An arginine on one of the target's helices marks this binding site, offering both a long stem to pack against and a charged tip for hydrogen bonds. The target is a ribonuclease PIN domain-containing protein from Thermoprotei, possibly just one domain of it, and the binder is a 69-residue minibinder. Everything said here about binding is inferred from predicted structures, and neither structures nor outcomes have been measured.

The target sequence is: MRESLREDNKEIIVLDTAGLFIISSFTAYKNLITVSEAVEEVLDIESKKDLDLVLESGRLIVGKPSQKYVEEIIRKAREMKILEALSETDIKILALAKELSEKGYKVTIVSDDSFIHRVARELNIKTVNVKRRVTGRSLVRTYVCPVCGYKTLKRLEKCPICGSKLKATKQQKDL

The starting binder is: MTPEEIAAELERRYPTLESLREGFAAYRAEYEADLEKMDPDSPEFVAKVLHFMAVKRYVKEIFKRLANQ

Folding the sequences together gives this model.
């Protein structure tokens, strides 16, 4: 990870699962990073050749946040009373972004998850919506399984994991 | 018990998709109640959060298997 990101003040784009689904929209950017959990979530749903190509070429780096930053995000999310709304992937995305930000990189997280945006705001880390890239500002809806915690941007009637009804959440748009 | 052993025990008690949904919801509620009582600055707090996330991952695989039967 660090060897590929050596330049001071270099801009880094951290992609969550939603960003990976539209990875082709980011191929013009030089410094794309994600976590392995987000890649697994995309590949659990579908084979995705553009994602594979970007990984193979080294344009997308799979990073692993240090445990120190994972713990900081867990504690921060608890203080904000939103820990249970964050998946393990979300926590690792935020931890990776925080770690890189503290190393002096200009970090932007691409996500449509309002809880990621709220935590990033508290950490003074810039976020951008996936839909803003395509359509400008919009109200983003996230669908969450209340039983197993599965999150998706797709409007599905039932959780594909456990079959529970998904619940829509209203996301804040003040980026 | 390890997270894998806990997930296996949940499946043993709740062997159908519908029963596991209810059983895991109860397990999660108990976890959240326990977490509410803990000092968030303690190392035990972070360990419990990470432990639950591991349990959830194993249960997710069980849900997938049951949904494909």
């Amino acid at each position: 990870m660090r060897e590929s990101l050596r330049e001071d003040n270099k801009e880094i784009i951290v992609l969550d699962t939603a960003g990976l689904f539209i990875i082709s929209s980011f191929t013009a950017y030089k410094n794309l990073i994600t976590v392995s959990e987000a890649v697994e979530e995309v590949l659990d749903i579908e084979s995705k050749k553009d994602l594979d190509l970007v990984l193979e070429s080294g344009r997308l780096i799979v990073g692993k946040p240090s445990q120190k930053y994972v713990e900081e995000i867990i504690r921060k999310a608890r203080e904000m009373k939103i820990l249970e709304a964050l998946s393990e992937t979300d926590i690792k995305i935020l931890a990776l972004a925080k770690e890189l930000s503290e190393k002096g990189y200009k970090v932007t997280i691409v996500s449509d998850d309002s809880f990621i945006h709220r935590v990033a705001r508290e950490l003074n880390i810039k976020t951008v919506n996936v839909k803003r890239r395509v359509t400008g500002r919009s109200l983003v809806r996230t669908y969450v399984c209340p039983v197993c915690g599965y999150k998706t941007l797709k409007r599905l009637e039932k959780c594909p994991i456990c079959g529970s009804k998904l619940k829509a959440t209203k996301q804040q748009k003040d980026l | 018990m390890t997270p894998e052993e806990i997930a296996a025990e949940l499946e043993r008690r709740y062997p159908t998709l519908e029963s596991l949904r209810e059983g895991f919801a109860a397990y999660r509620a108990e976890y959240e109640a326990d977490l509410e009582k803990m000092d968030p600055d303690s190392p035990e707090f972070v360990a419990k959060v990470l432990h639950f996330m591991a349990v959830k991952r194993y249960v997710k695989e069980i849900f997938k298997r049951l949904a494909n039967q």

The binder's second and third helices, with the loop between them, face two target regions: a helical surface around that arginine, Arg78, and loops bearing Val147, Ile161 and Cys162. Each trial makes substitutions in the binder and is compared with the parent, the best design so far.

What does Val46His do on the third helix? The predicted effect is strongly negative. Valine packs against the target's Glu71 and Arg75, whereas the histidine variant cannot be placed reliably on the target. A larger, polar ring may fit poorly between those side chains.

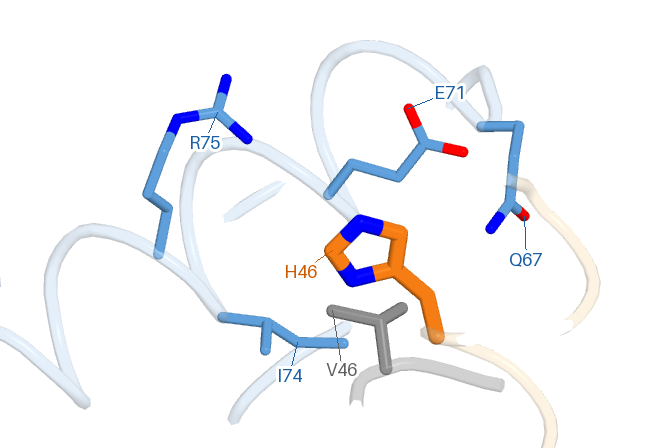
Val46His near the target's Glu71 and Arg75, with the old side chain gray, the new one orange and target residues blue. In every panel, a dashed line is a polar contact in that particular model; the discussion ignores those that don't recur across predictions.

How does Pro40Tyr/Phe63Trp fare? Predicted binding is about the same. In the loop, Tyr40 keeps the backbone hydrogen bond to the target's Arg75 and adds packing on Arg78 and Glu79. On the third helix, Trp63 gives up phenylalanine's contacts with the target's Ile161 and Cys162. A gain and a loss may cancel, and the parent stays.

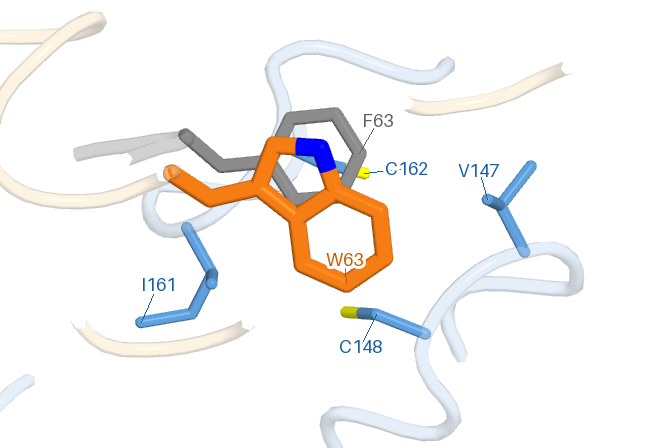
Phe63Trp with the target's Val147, Cys148, Ile161 and Cys162.

What happens with Phe45Ile on the third helix? The predicted effect is neutral. Phenylalanine lies against the target's Ile74, Arg78 and Leu83, while isoleucine reaches only Arg78, and the salt bridge from the binder's Glu36 to Arg78 disappears. A smaller hydrophobic side chain seems adequate, but it is not kept.

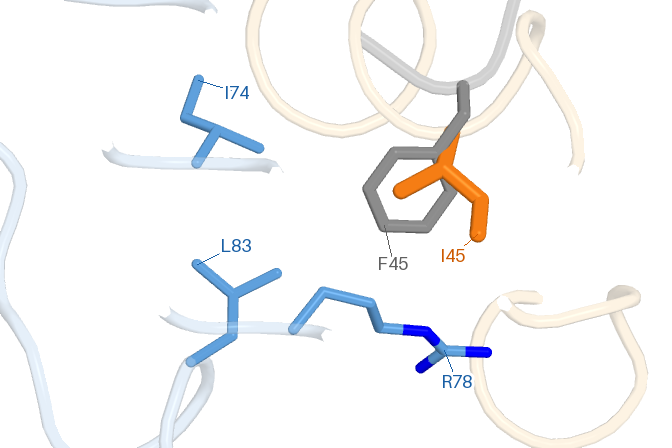
Phe45Ile with the target's Ile74, Arg78 and Leu83.

What comes of Arg21Ser/Phe63Lys? The pair is predicted to impair binding, and no dependable complex emerges. Serine removes the long second-helix side chain that rests on the target's Val147 and Ser164, while lysine puts a charge where a ring meets Ile161 and Cys162. Either could be responsible.

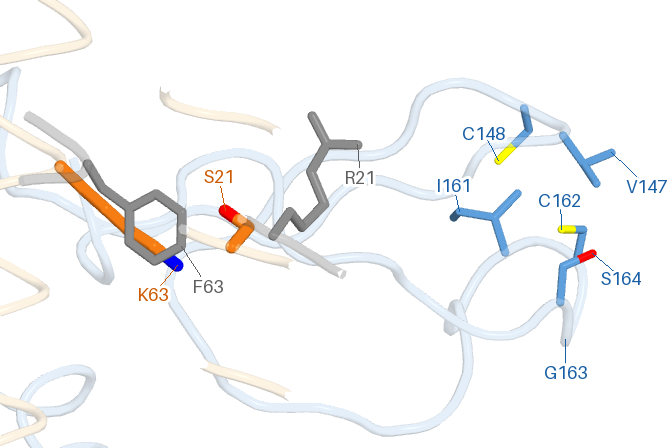
Arg21Ser/Phe63Lys with the target's Val147, Ile161, Cys162 and Ser164.

And Phe63Met by itself? Its predicted effect is negative, with the binder's placement again uncertain. Methionine is hydrophobic, so that property alone appears insufficient beside the target's Ile161 and Cys162. A rigid aromatic ring may matter, perhaps also for the binder's own packing, since the Trp63 variant holds up without a lasting target contact there.

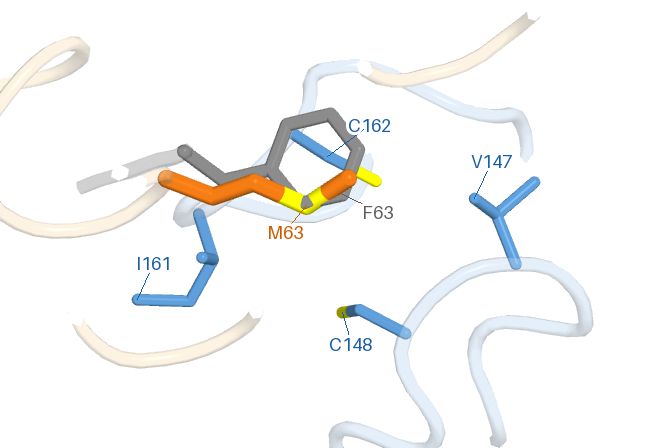
Phe63Met with the target's Cys148, Ile161 and Cys162.

What does Leu50Phe/Lys56Gln do on the third helix? It is predicted to impair binding. In the parent, Leu50 packs on the target's Ile74 and Lys56 only grazes Cys148. The variant has no trustworthy binding arrangement, so crowding by the ring cannot be told apart from loss of the charge.

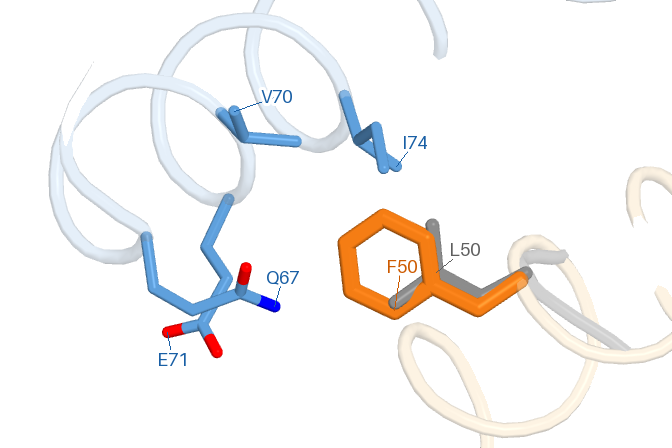
Leu50Phe with the target's Val70, Glu71 and Ile74.

How does Ala25Glu/Pro40Ala fare? The predicted effect is strongly positive. On the second helix, Glu25 reaches the target's Val147, which alanine does not steadily touch. Ala40 retains the backbone hydrogen bond to the target's Arg75 and packs on Arg78. That arginine also gains a bond to the binder's Met38 backbone, while losing its salt bridge with Glu36. Removing proline may let the loop settle, but neither substitution is tested alone. This design becomes the parent.

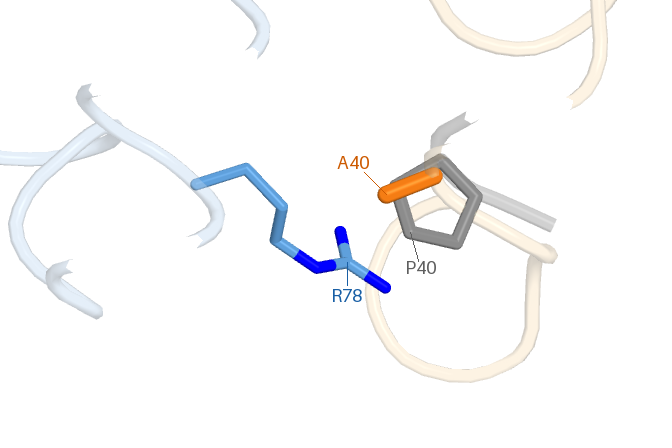
Pro40Ala with the target's Arg78.

What follows from Lys60Asn on the third helix? Predicted binding weakens. In the current parent, lysine forms a salt bridge with the target's Asp44. Asparagine trades that for packing on Ile161, and is probably too short to reach the aspartate.

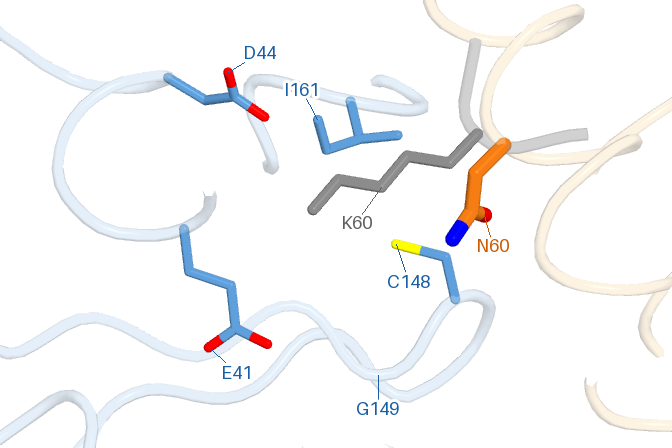
Lys60Asn with the target's Asp44, Cys148 and Ile161.

What about Met53Asp, midway along the same helix? It is predicted to impair binding severely, leaving no credible complex. Methionine packs on the target's Glu88 and Ile91. Aspartate would bring a negative charge beside an acid and a hydrophobic side chain, a likely mismatch with both.

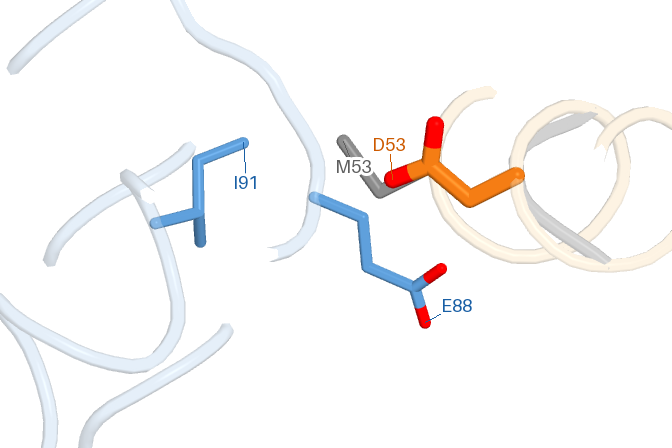
Met53Asp, laid onto the earlier design's pose, with the target's Glu88 and Ile91.

What does Arg28Tyr do on the second helix? The predicted effect is negative and large. Both side chains merely brush the target's Pro146 and Val147, with tyrosine also skimming Glu84. Elsewhere, the salt bridge between the binder's Lys60 and the target's Asp44 is lost. The local contacts do not explain so large a drop.

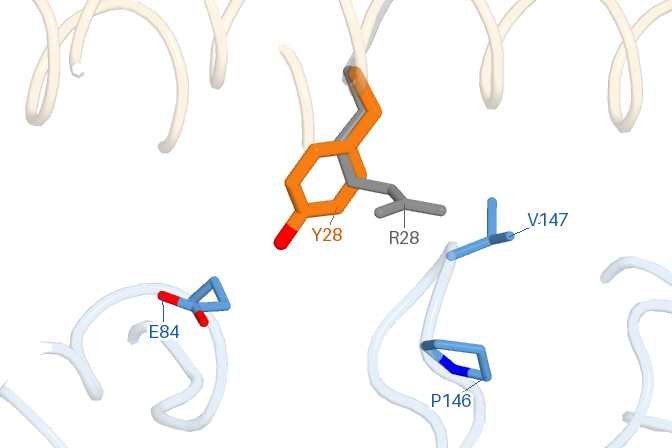
Arg28Tyr with the target's Glu84, Pro146 and Val147.

And Arg28Lys? Predicted binding hardly moves. Lysine keeps the positive charge and flexibility, and forms a hydrogen bond to the backbone of the target's Pro146. An exposed bond like this may be worth little more than one to water. The parent is unchanged.

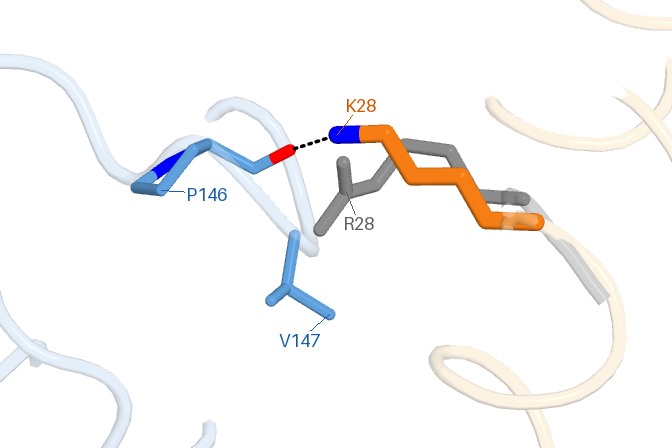
Arg28Lys with the target's Pro146 and Val147.

How does Phe45Trp fare? It is predicted to impair binding. Tryptophan meets the same target residues as phenylalanine, Ile74, Arg78 and Leu83, but the binder's Leu35 and Met38 lose their backbone hydrogen bonds to Arg78, and Val46 leaves the target's Ile74. The double ring may be too bulky here.

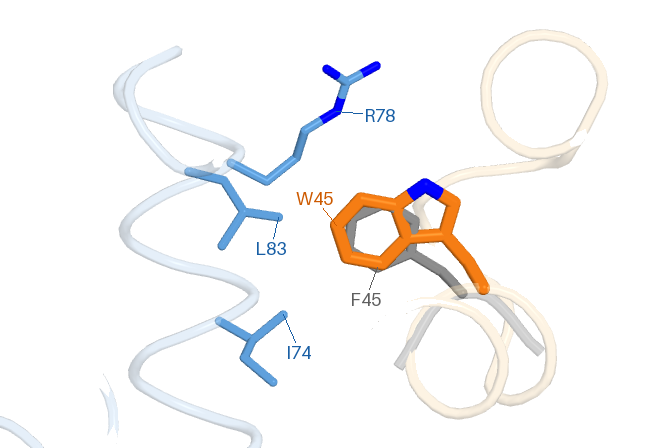
Phe45Trp with the target's Ile74, Arg78 and Leu83.

What comes of Leu17Arg on the second helix? The predicted effect is positive. Leucine makes only glancing contact with the target's Ile161 and Cys162 in this parent. Arginine packs on Ile161 and hydrogen-bonds to the backbone of Pro160 and Ile161, while the binder's Ala67 also settles on Ile161. Arginine's reach and hydrogen-bond donors plausibly suit the loop's exposed carbonyls. The substitution is carried forward.

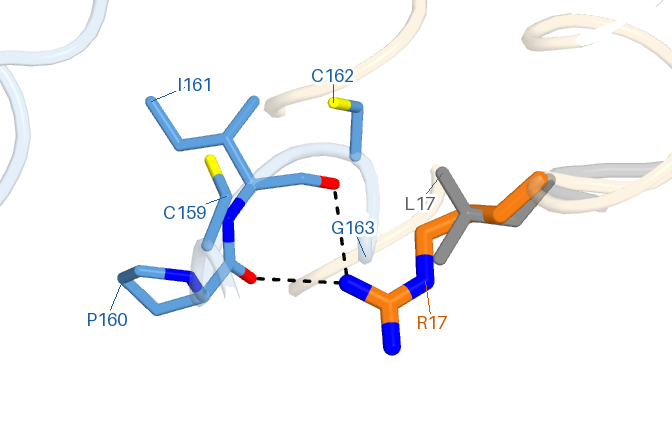
Leu17Arg with the target's Pro160, Ile161 and Cys162.

What happens with Met53Trp/Lys60Trp? Together they are predicted to improve binding. Trp53 keeps methionine's contacts with the target's Glu88 and Ile91 and extends to Val70 and Ile74, which the binder's Leu50 no longer touches. Trp60 replaces the salt bridge to the target's Asp44 with a hydrogen bond, and packs on its Ile45, Cys148, Tyr150 and Ile161. Both rings appear to cover more hydrophobic surface, though their separate shares are unknown. This is the new parent.

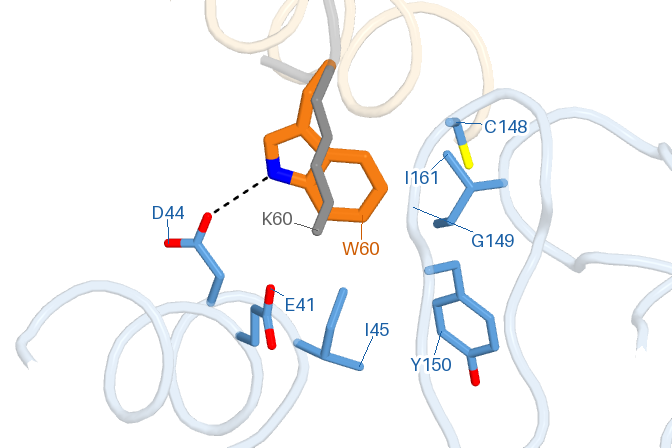
Lys60Trp with the target's Asp44, Ile45, Cys148, Tyr150 and Ile161.

What does Phe45Asn do to this parent? The predicted effect is negative. Asparagine hydrogen-bonds to the target's Arg78 and still packs on it, but leaves Ile74 and Leu83. Isoleucine gives up those same contacts without apparent cost in the starting design, so polarity is a likelier problem than lost reach.

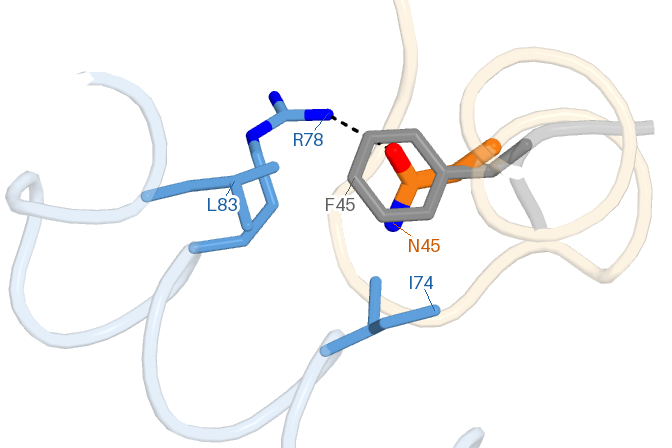
Phe45Asn with the target's Ile74, Arg78 and Leu83.

And Phe45Tyr? The predicted effect is negligible. The ring keeps its packing on the target's Ile74, Arg78 and Leu83 and adds a hydrogen bond to Arg78. Meanwhile, that arginine loses its bonds to the backbone of the binder's Leu35, Glu36 and Met38. The exchange seems even, and phenylalanine stays.

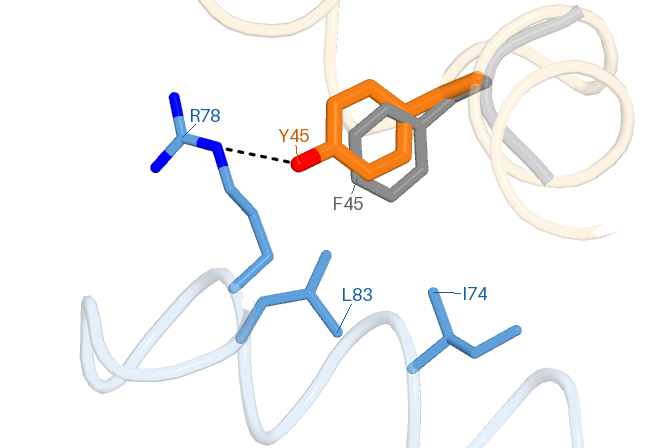
Phe45Tyr with the target's Ile74, Arg78 and Leu83.

How does Phe45Trp fare in the current parent? Once again, it is predicted to impair binding. Packing on the target's Ile74, Arg78 and Leu83 persists, but the binder's Leu35 loses its bond to Arg78, and its distant Arg21 and Phe24 lose contact with Gly163 and Val147, respectively. Since tyrosine sheds bonds to Arg78 without penalty, bulk that shifts the binder is the more plausible cause.

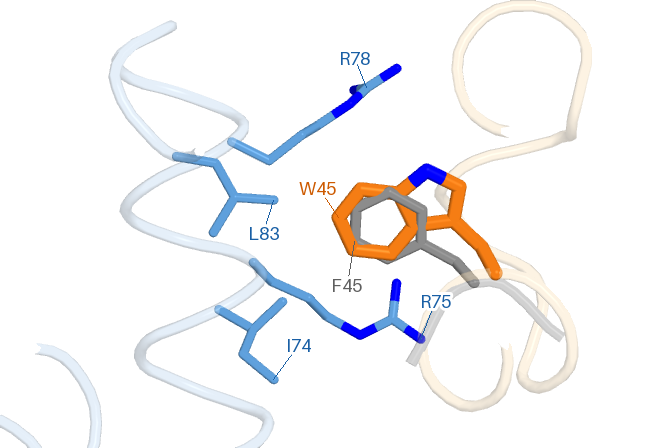
Phe45Trp with the target's Ile74, Arg75, Arg78 and Leu83.

What comes of Arg28Glu/Phe45Met? Predicted binding is essentially unchanged. Glu28 loses the hydrogen bond that arginine makes in this parent to the backbone of the target's Pro146. Met45 keeps the target's Ile74 and Arg78 and exchanges Leu83 for Arg75. Unless the two effects offset each other, position 28 needs no positive charge and position 45 needs no ring. Neither substitution is kept.

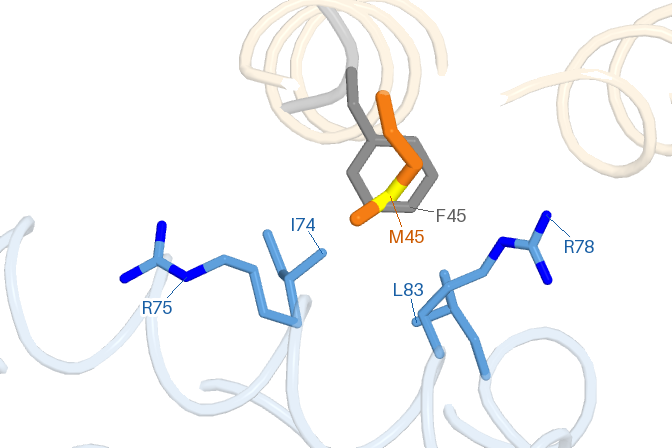
Phe45Met with the target's Ile74, Arg75, Arg78 and Leu83.

The best design overall carries Leu17Arg/Ala25Glu/Pro40Ala/Met53Trp/Lys60Trp. It is predicted to bind far better than the starting design, and its interface is modelled with confidence.

Its sequence is: MTPEEIAAELERRYPTRESLREGFEAYRAEYEADLEKMDADSPEFVAKVLHFWAVKRYVWEIFKRLANQ

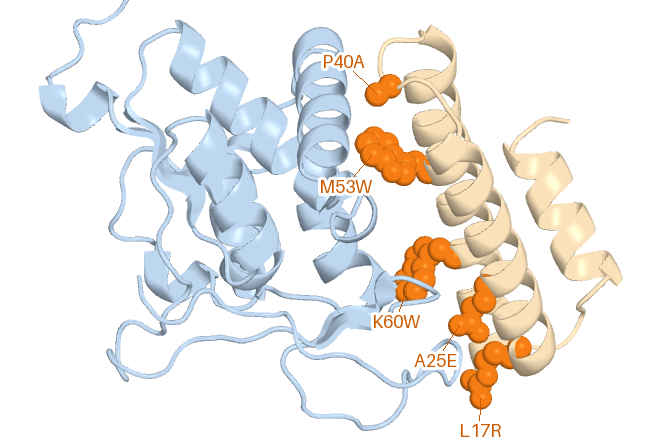
The final complex, with the target pale blue, the binder pale orange and side chains that differ from the start as orange spheres.

For this target, the predictions favor broad hydrophobic contact from the binder's third helix. Tryptophans at 53 and 60 are favored as a pair, one over the target's Val70, Ile74 and Ile91, the other on its Ile45, Cys148, Tyr150 and Ile161 while bonding to Asp44. Binder position 45 suits a medium-sized, largely hydrophobic side chain beside the target's Arg78: phenylalanine, tyrosine, isoleucine or probably methionine. Valine at 46 and phenylalanine at 63 are best retained, and the binder's Arg57 and Lys64 supply salt bridges to the target's Glu88 and Asp44.

On the second helix, the predictions favor long side chains that reach the target's loops, notably arginine at 17 near the Pro160 backbone, with Arg21 retained beside Val147. Glutamate at 25 is favored together with alanine at 40, in a loop whose backbone bonds to the target's Arg75 and Arg78. Position 28 appears to accept flexible, charged residues. The predictions argue most strongly against aspartate at 53, histidine at 46 and tyrosine at 28, and also against tryptophan or asparagine at 45, asparagine at 60 and methionine at 63.